User: The target is a GFA family protein from Roseobacteraceae.

Target sequence: MADCVEVSLGTKCWTGKTLRFAGGCHCGAIRVELETSRRPEDQILGACQCSFCRKHNARAFSDPSARLSITTSQYDALHLYEFGLCTSKQVICNRCGVYVAMILIDDEEVLSVLNIDALNERARFTQEARPRVYDNESKAERIQRRRQQWIPTTLVGWLN

Starting minibinder: PHHHHHGLSAAEILREIDRLLKAGKPIRAYILLQMARLSRFSPKQQREILKQLAAALERQAKKVAKTSPRMSRQYRAQSANLRRALERNARRSQ

The two are predicted to dock like this:
Amino acid sequence: MADCVEVSLGTKCWTGKTLRFAGGCHCGAIRVELETSRRPEDQILGACQCSFCRKHNARAFSDPSARLSITTSQYDALHLYEFGLCTSKQVICNRCGVYVAMILIDDEEVLSVLNIDALNERARFTQEARPRVYDNESKAERIQRRRQQWIPTTLVGWLN
Amino acid sequence: PHHHHHGLSAAEILREIDRLLKAGKPIRAYILLQMARLSRFSPKQQREILKQLAAALERQAKKVAKTSPRMSRQYRAQSANLRRALERNARRSQ
Repeated sequence: MADCVEVSLGTKCWTGKTLRFAGGCHCGAIRVELETSRRPEDQILGACQCSFCRKHNARAFSDPSARLSITTSQYDALHLYEFGLCTSKQVICNRCGVYVAMILIDDEEVLSVLNIDALNERARFTQEARPRVYDNESKAERIQRRRQQWIPTTLVGWLN
Repeated sequence: PHHHHHGLSAAEILREIDRLLKAGKPIRAYILLQMARLSRFSPKQQREILKQLAAALERQAKKVAKTSPRMSRQYRAQSANLRRALERNARRSQ
């Protein structure tokens, strides 16, 4: 972690380079590209302890300085699942069932948490995820935290 | 069984999409369309919805060009992608 200050919020990696990592679901219908300035081993990974996330145990990645694109090969490839208070949507491939990301729509901005294991180079992210519990947040507090922590995201429809 | 999007008729969904597009909220309209699944609509309706969505993204890109260049670029990129998909589909139909 030579050039980075480890802070869960607002942290910038000082490498000066943009690193790009591709990934997606299993069948290829959903593709992702992550851009970040921190090396894989320097990323901070979380494990949301909500009832949905405990069933998949995905290693969650968020970083407000990173950028994510989520691209589909066809319109109906995305299943957007909601539960509870419906404050976010789970992005699941409608064809192969792989969970890729969680998104929130804030005005016209898309913010996300990435399942880091959806990346092709997932083996380079060697750290264990740390448990995260948010049960005591108000709805307003939850939205404000996500604005500060989640990944600015572009949803791109049909790419052929 | 999985819970899928439900509760709104196709007509209600189309009205809400139209409302969101006119309100300058094409990203929200795109998300609603994703949840409602485009396959619920006829091929003609699908082309119309996508054309309207692309146009709304372009309008928003122009509107925010000075105040938010980043969002303007995002809107334009999304619209260009939809336009390319529509063009590709039209050529394959010939």

Expert: Every structure and binding outcome here is a computational prediction, and none comes from an assay.

User: Do K25N and P26Y together sacrifice binding strength?

Expert: Yes, predicted strength falls sharply. The binder's Lys25 rests against target Glu108, and Pro26, opening helix 2, grazes it. The mutant has no reliable docked position. Losing a positive charge near that glutamate, or proline's rigidity, could be responsible.

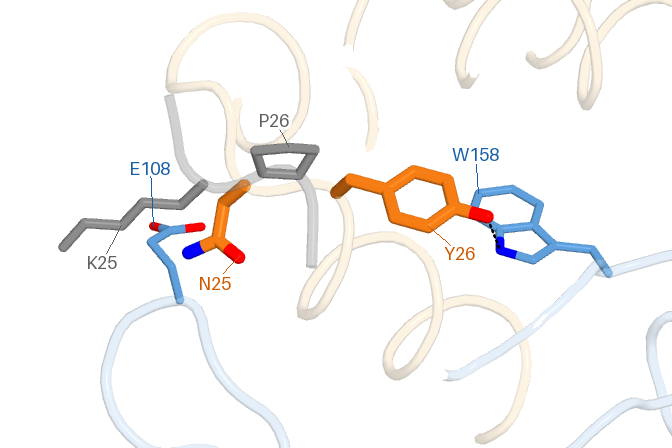
P26Y and K25N beside target Glu108 and Trp158, with old side chains gray, new ones orange and target residues blue. Each close-up shows one of several predicted models, with close polar atoms joined by dashes; the text goes by what most predictions agree on, which may be fewer bonds.

User: Do P26K and L50G reduce the binder's affinity?

Expert: Yes, predicted affinity drops greatly, and the docking becomes uncertain. Pro26 is lost again, while Leu50, in helix 3, has no lasting target contact to lose. Glycine there may weaken the binder's own fold.

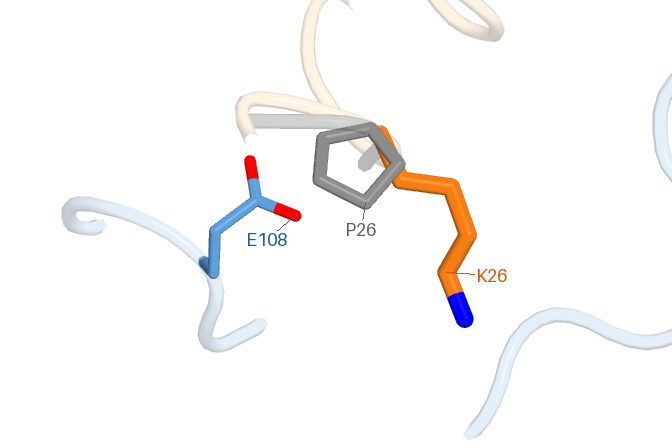
P26K beside target Glu108.

User: What would you expect from P26A with M71R?

Expert: Expect weaker binding. Ala26 gains a backbone hydrogen bond to target Glu108. In helix 4, Met71 lies against target Glu108 and Glu109, whereas Arg71 keeps only Glu109, adding a salt bridge. The new bonds apparently fail to offset the lost packing or proline.

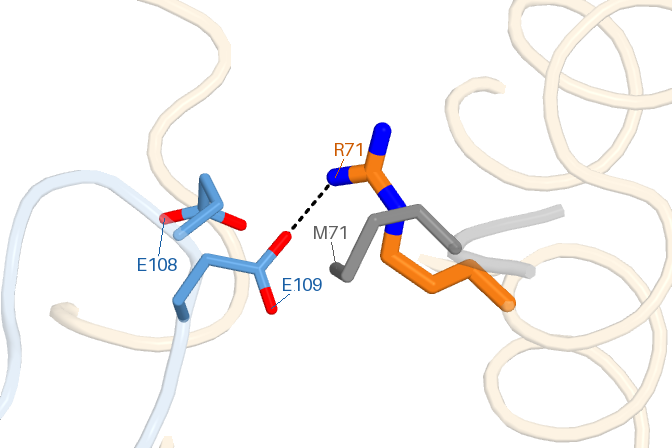
M71R with target Glu108 and Glu109.

User: With R28W and R70L, is binding tightened or loosened?

Expert: Greatly loosened, by the look of the prediction, with no dependable placement. In the working design, Arg28 lies against target Ile105 and hydrogen-bonds to its backbone, while Arg70 forms a salt bridge with target Glu109. Two hydrophobic replacements probably suit this acidic region poorly.

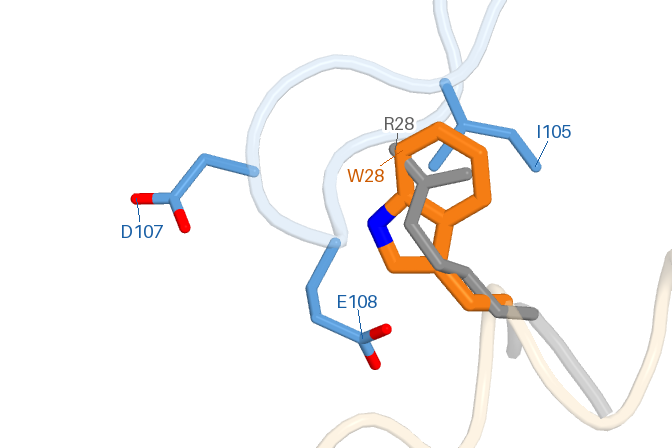
R28W with target Ile105, Asp107 and Glu108.

User: Imagine a mutant differing only by G24N and I31K. How would its affinity compare?

Expert: Its predicted affinity is far lower, and no convincing complex emerges. Gly24, in a loop, only brushes target Glu108, but Ile31 in helix 2 nestles against target Ile105 and Lys89. Lysine there would put a charge beside a hydrophobic residue and another positive charge, a plausible cause.

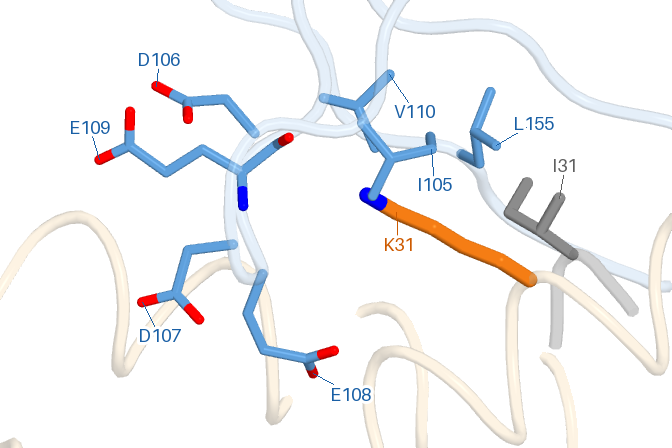
I31K overlaid on the working design's pose, near target Ile105, Glu108 and Leu155.

User: Do R37N and S39N sacrifice binding strength?

Expert: No, predicted strength is preserved. Position 37 gives up a faint contact with target Tyr75, and position 39 picks one up. These loop residues seem peripheral. The starting sequence remains the working design.

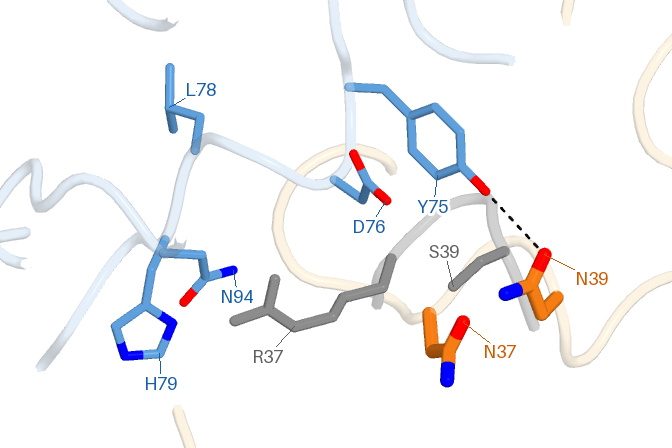
R37N and S39N near target Tyr75, Asp76 and Leu78.

User: Do L33K and L50F reduce affinity?

Expert: Yes, the modelled reduction is large, leaving no trustworthy arrangement. Leu33, in helix 2, bonds to target Tyr75 through its backbone, which lysine could also do, and Leu50 has no stable target contact. The contacts don't explain this, though disturbed packing within the binder might.

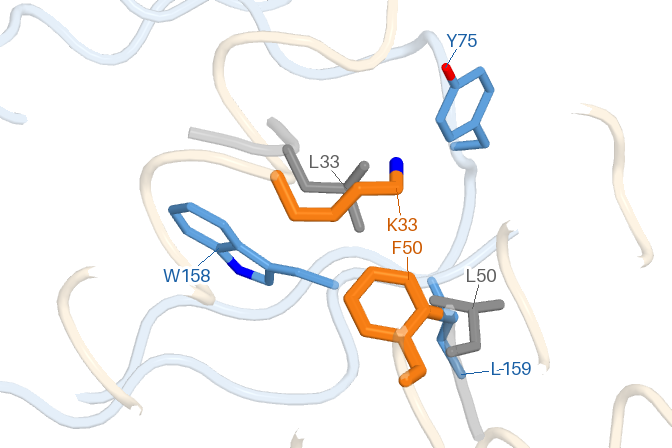
L33K and L50F with target Tyr75, Trp158 and Leu159.

User: What would you expect from Y30K with Y75K?

Expert: Expect weaker binding. The binder's Tyr30 lies against target Leu155 and Trp158. Lys30 keeps the tryptophan contact but trades packing on Leu155 for a bond to its backbone. The binder's Tyr75 hydrogen-bonds to target Glu108, which Lys75 hardly reaches. Despite new hydrogen bonds elsewhere, flexible lysines seem poor substitutes for these rings.

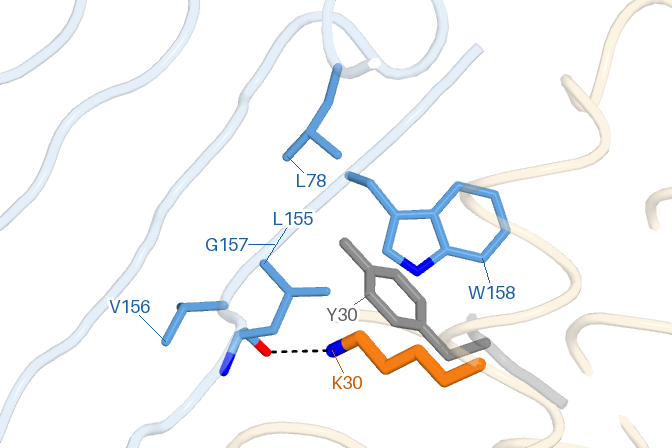
Y30K with target Leu155, Val156 and Trp158.

User: With L33K and M71S, is binding tightened or loosened?

Expert: Much loosened in the prediction, with the binder's position unresolved. Serine is probably too short to reproduce Met71's packing against target Glu108 and Glu109. Both mutants carrying Lys33 fare badly, which casts suspicion on it without isolating it.

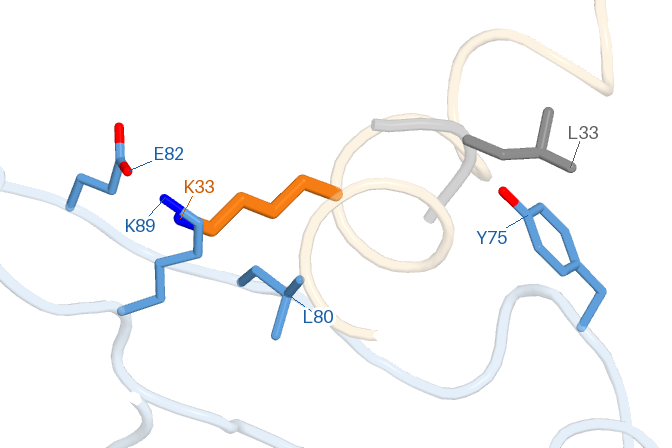
L33K overlaid on the working design's pose, near target Tyr75, Leu80, Glu82 and Lys89.

User: Imagine G24R and I27S instead. How would affinity compare?

Expert: Predicted affinity is comparable. Arg24 only skims target Glu108, as glycine does. Ser27 retains isoleucine's packing and backbone bond there and adds a hydrogen bond to Glu108's backbone. The binder shifts, so Lys25 gains a salt bridge with target Asp107 while Arg28 loses its bond to target Ile105. These trades may cancel, and neither mutation is kept.

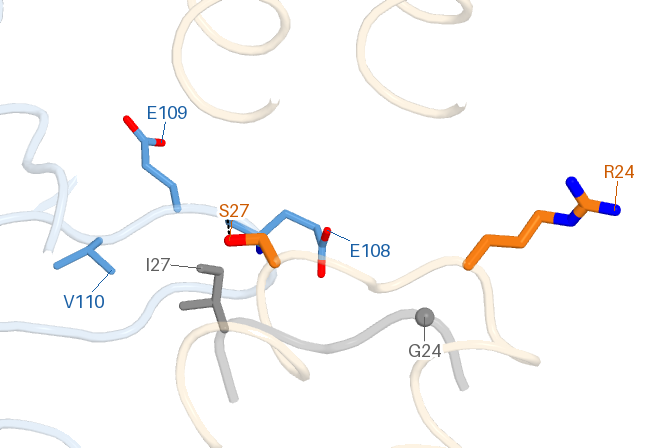
I27S and G24R with target Glu108, Glu109 and Val110.

User: Do L8M and N81D sacrifice binding strength?

Expert: No, predicted strength improves, and this becomes the working design. Neither residue at position 8 holds a target contact. In helix 4, Asn81 leans on target Val156, whereas Asp81 lightly meets Gly157 and Asn160 in the target's tail. Elsewhere, Gln34 gains a hydrogen bond to target Leu78's backbone, and the backbones of Arg37 and Leu38 bond to target Tyr75. Asp81 is the likelier contributor, given its location, but is not tested alone.

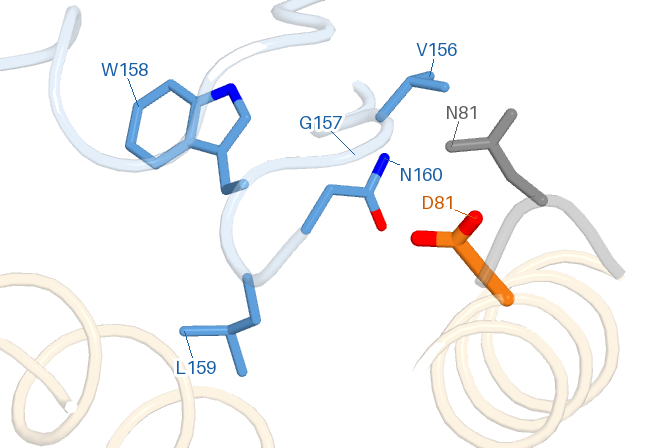
N81D beside the target stretch from Val156 to Asn160.

User: Do I27L and A77I reduce affinity from there?

Expert: No, they leave predicted affinity about as it is. Leu27 still touches target Ile105 but leaves Glu108, moving its backbone bond to Asp107. Ile77 reaches target Val156, which alanine does not, while Arg28 loses its hold on target Ile105. Gains and losses appear to balance, and the pair is dropped.

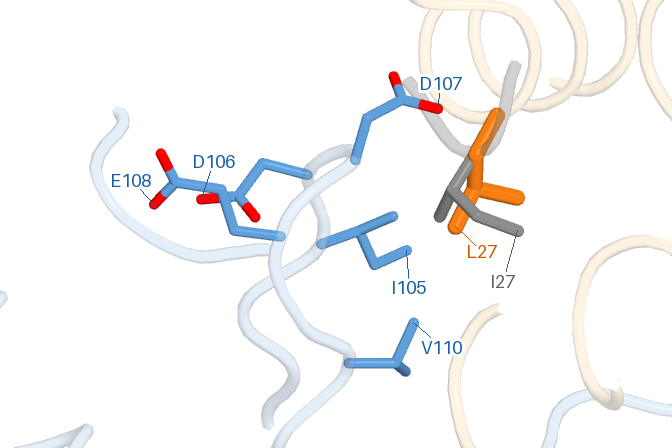
I27L with target Ile105, Asp107 and Glu108.

User: What would you expect from S39D with A77I?

Expert: Expect stronger binding, and both mutations join the working design. Asp39 brushes target Tyr75, and Ile77 brushes target Thr154 and Val156, where neither predecessor has a lasting contact. Arg70 gains packing against target Pro152, while the backbones of Leu33, Gln34 and Arg37 lose their bonds to target Tyr75. Helix 4 may sit better, but such light contacts don't fully explain the gain.

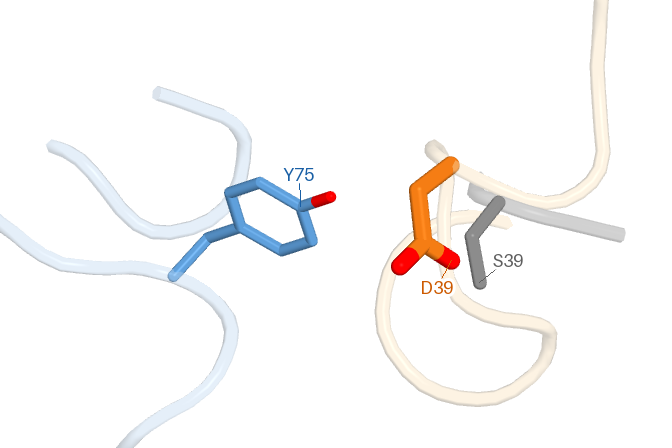
S39D beside target Tyr75.

User: With P26H and R73K, is binding tightened or loosened?

Expert: Markedly loosened, by the look of the prediction. His26 hydrogen-bonds to target Glu108 through both backbone and side chain, but Lys25 and Arg28 lose their contacts with that glutamate. Position 73 stays clear of the target. Every mutant lacking Pro26 does worse, suggesting that proline shapes the start of helix 2, although each carries a second mutation.

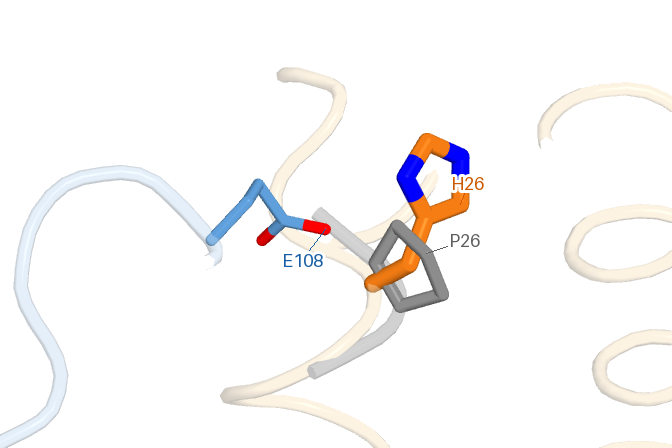
P26H beside target Glu108.

User: Imagine R28K with M71L. How would affinity compare?

Expert: Predicted affinity is roughly unchanged, so the working design stays. Lys28 gives up arginine's contacts with target Ile105 and Glu108 for a salt bridge with Asp107, and Lys25 also moves to Asp107. Leu71 keeps methionine's packing on target Glu109 and adds Glu108. This acidic stretch seems to accept more than one arrangement of positive charges.

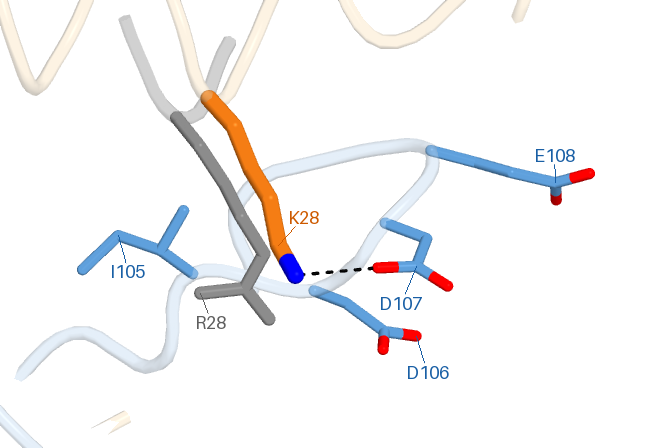
R28K with target Ile105, Asp106, Asp107 and Glu108.

User: Do R28K and R84Q sacrifice binding strength?

Expert: No, predicted strength is preserved, and neither is adopted. Here Lys28 keeps the packing on target Ile105 and the backbone bond to Glu108, losing only the bond to Ile105's backbone, which therefore looks dispensable. Position 84 makes no sustained contact before or after.

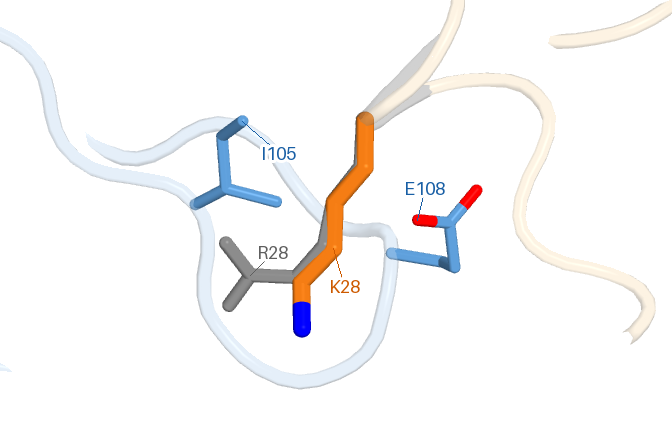
R28K with target Ile105 and Glu108.

User: Which design is best overall?

Expert: The one carrying L8M, S39D, A77I and N81D. Its predicted binding is far better than the starting design's, and its interface is modelled with confidence.

Final sequence: PHHHHHGMSAAEILREIDRLLKAGKPIRAYILLQMARLDRFSPKQQREILKQLAAALERQAKKVAKTSPRMSRQYRIQSADLRRALERNARRSQ

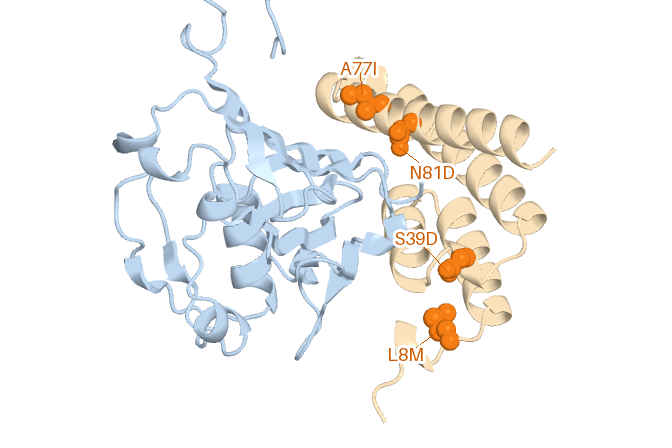
The whole final complex, with the target pale blue, the binder pale orange and side chains that differ from the start as orange spheres.

User: What does this target want from a binder?

Expert: The predictions favor helices 2 and 4 carrying the interface. At the target's acidic patch around Glu108 and Glu109, they favor positive side chains at binder positions 25 and 70, arginine or lysine at 28, methionine or leucine at 71, and Tyr75 as a hydrogen-bond donor.

They also favor hydrophobic cover. In the final model, binder Tyr30, Leu33, Leu50 and Leu82 gather around target Leu159. Ile31 meets target Leu80, Lys89, Ile105 and Trp158, and Met35 shares the first two. Polar side chains complete the grip, with binder Gln34, Gln74, Gln78, Asp81 and Arg88 bonding to target Leu78, Thr154, Leu155, Gly157 and Asn160, respectively. Asp39 and Ile77 are favored as a pair.

The predictions disfavor replacing Pro26, putting lysine at 30, 31, 33 or 75, changing Leu50 to glycine or phenylalanine, and making both 28 and 70 hydrophobic. All mutations come in pairs, so individual blame remains an inference.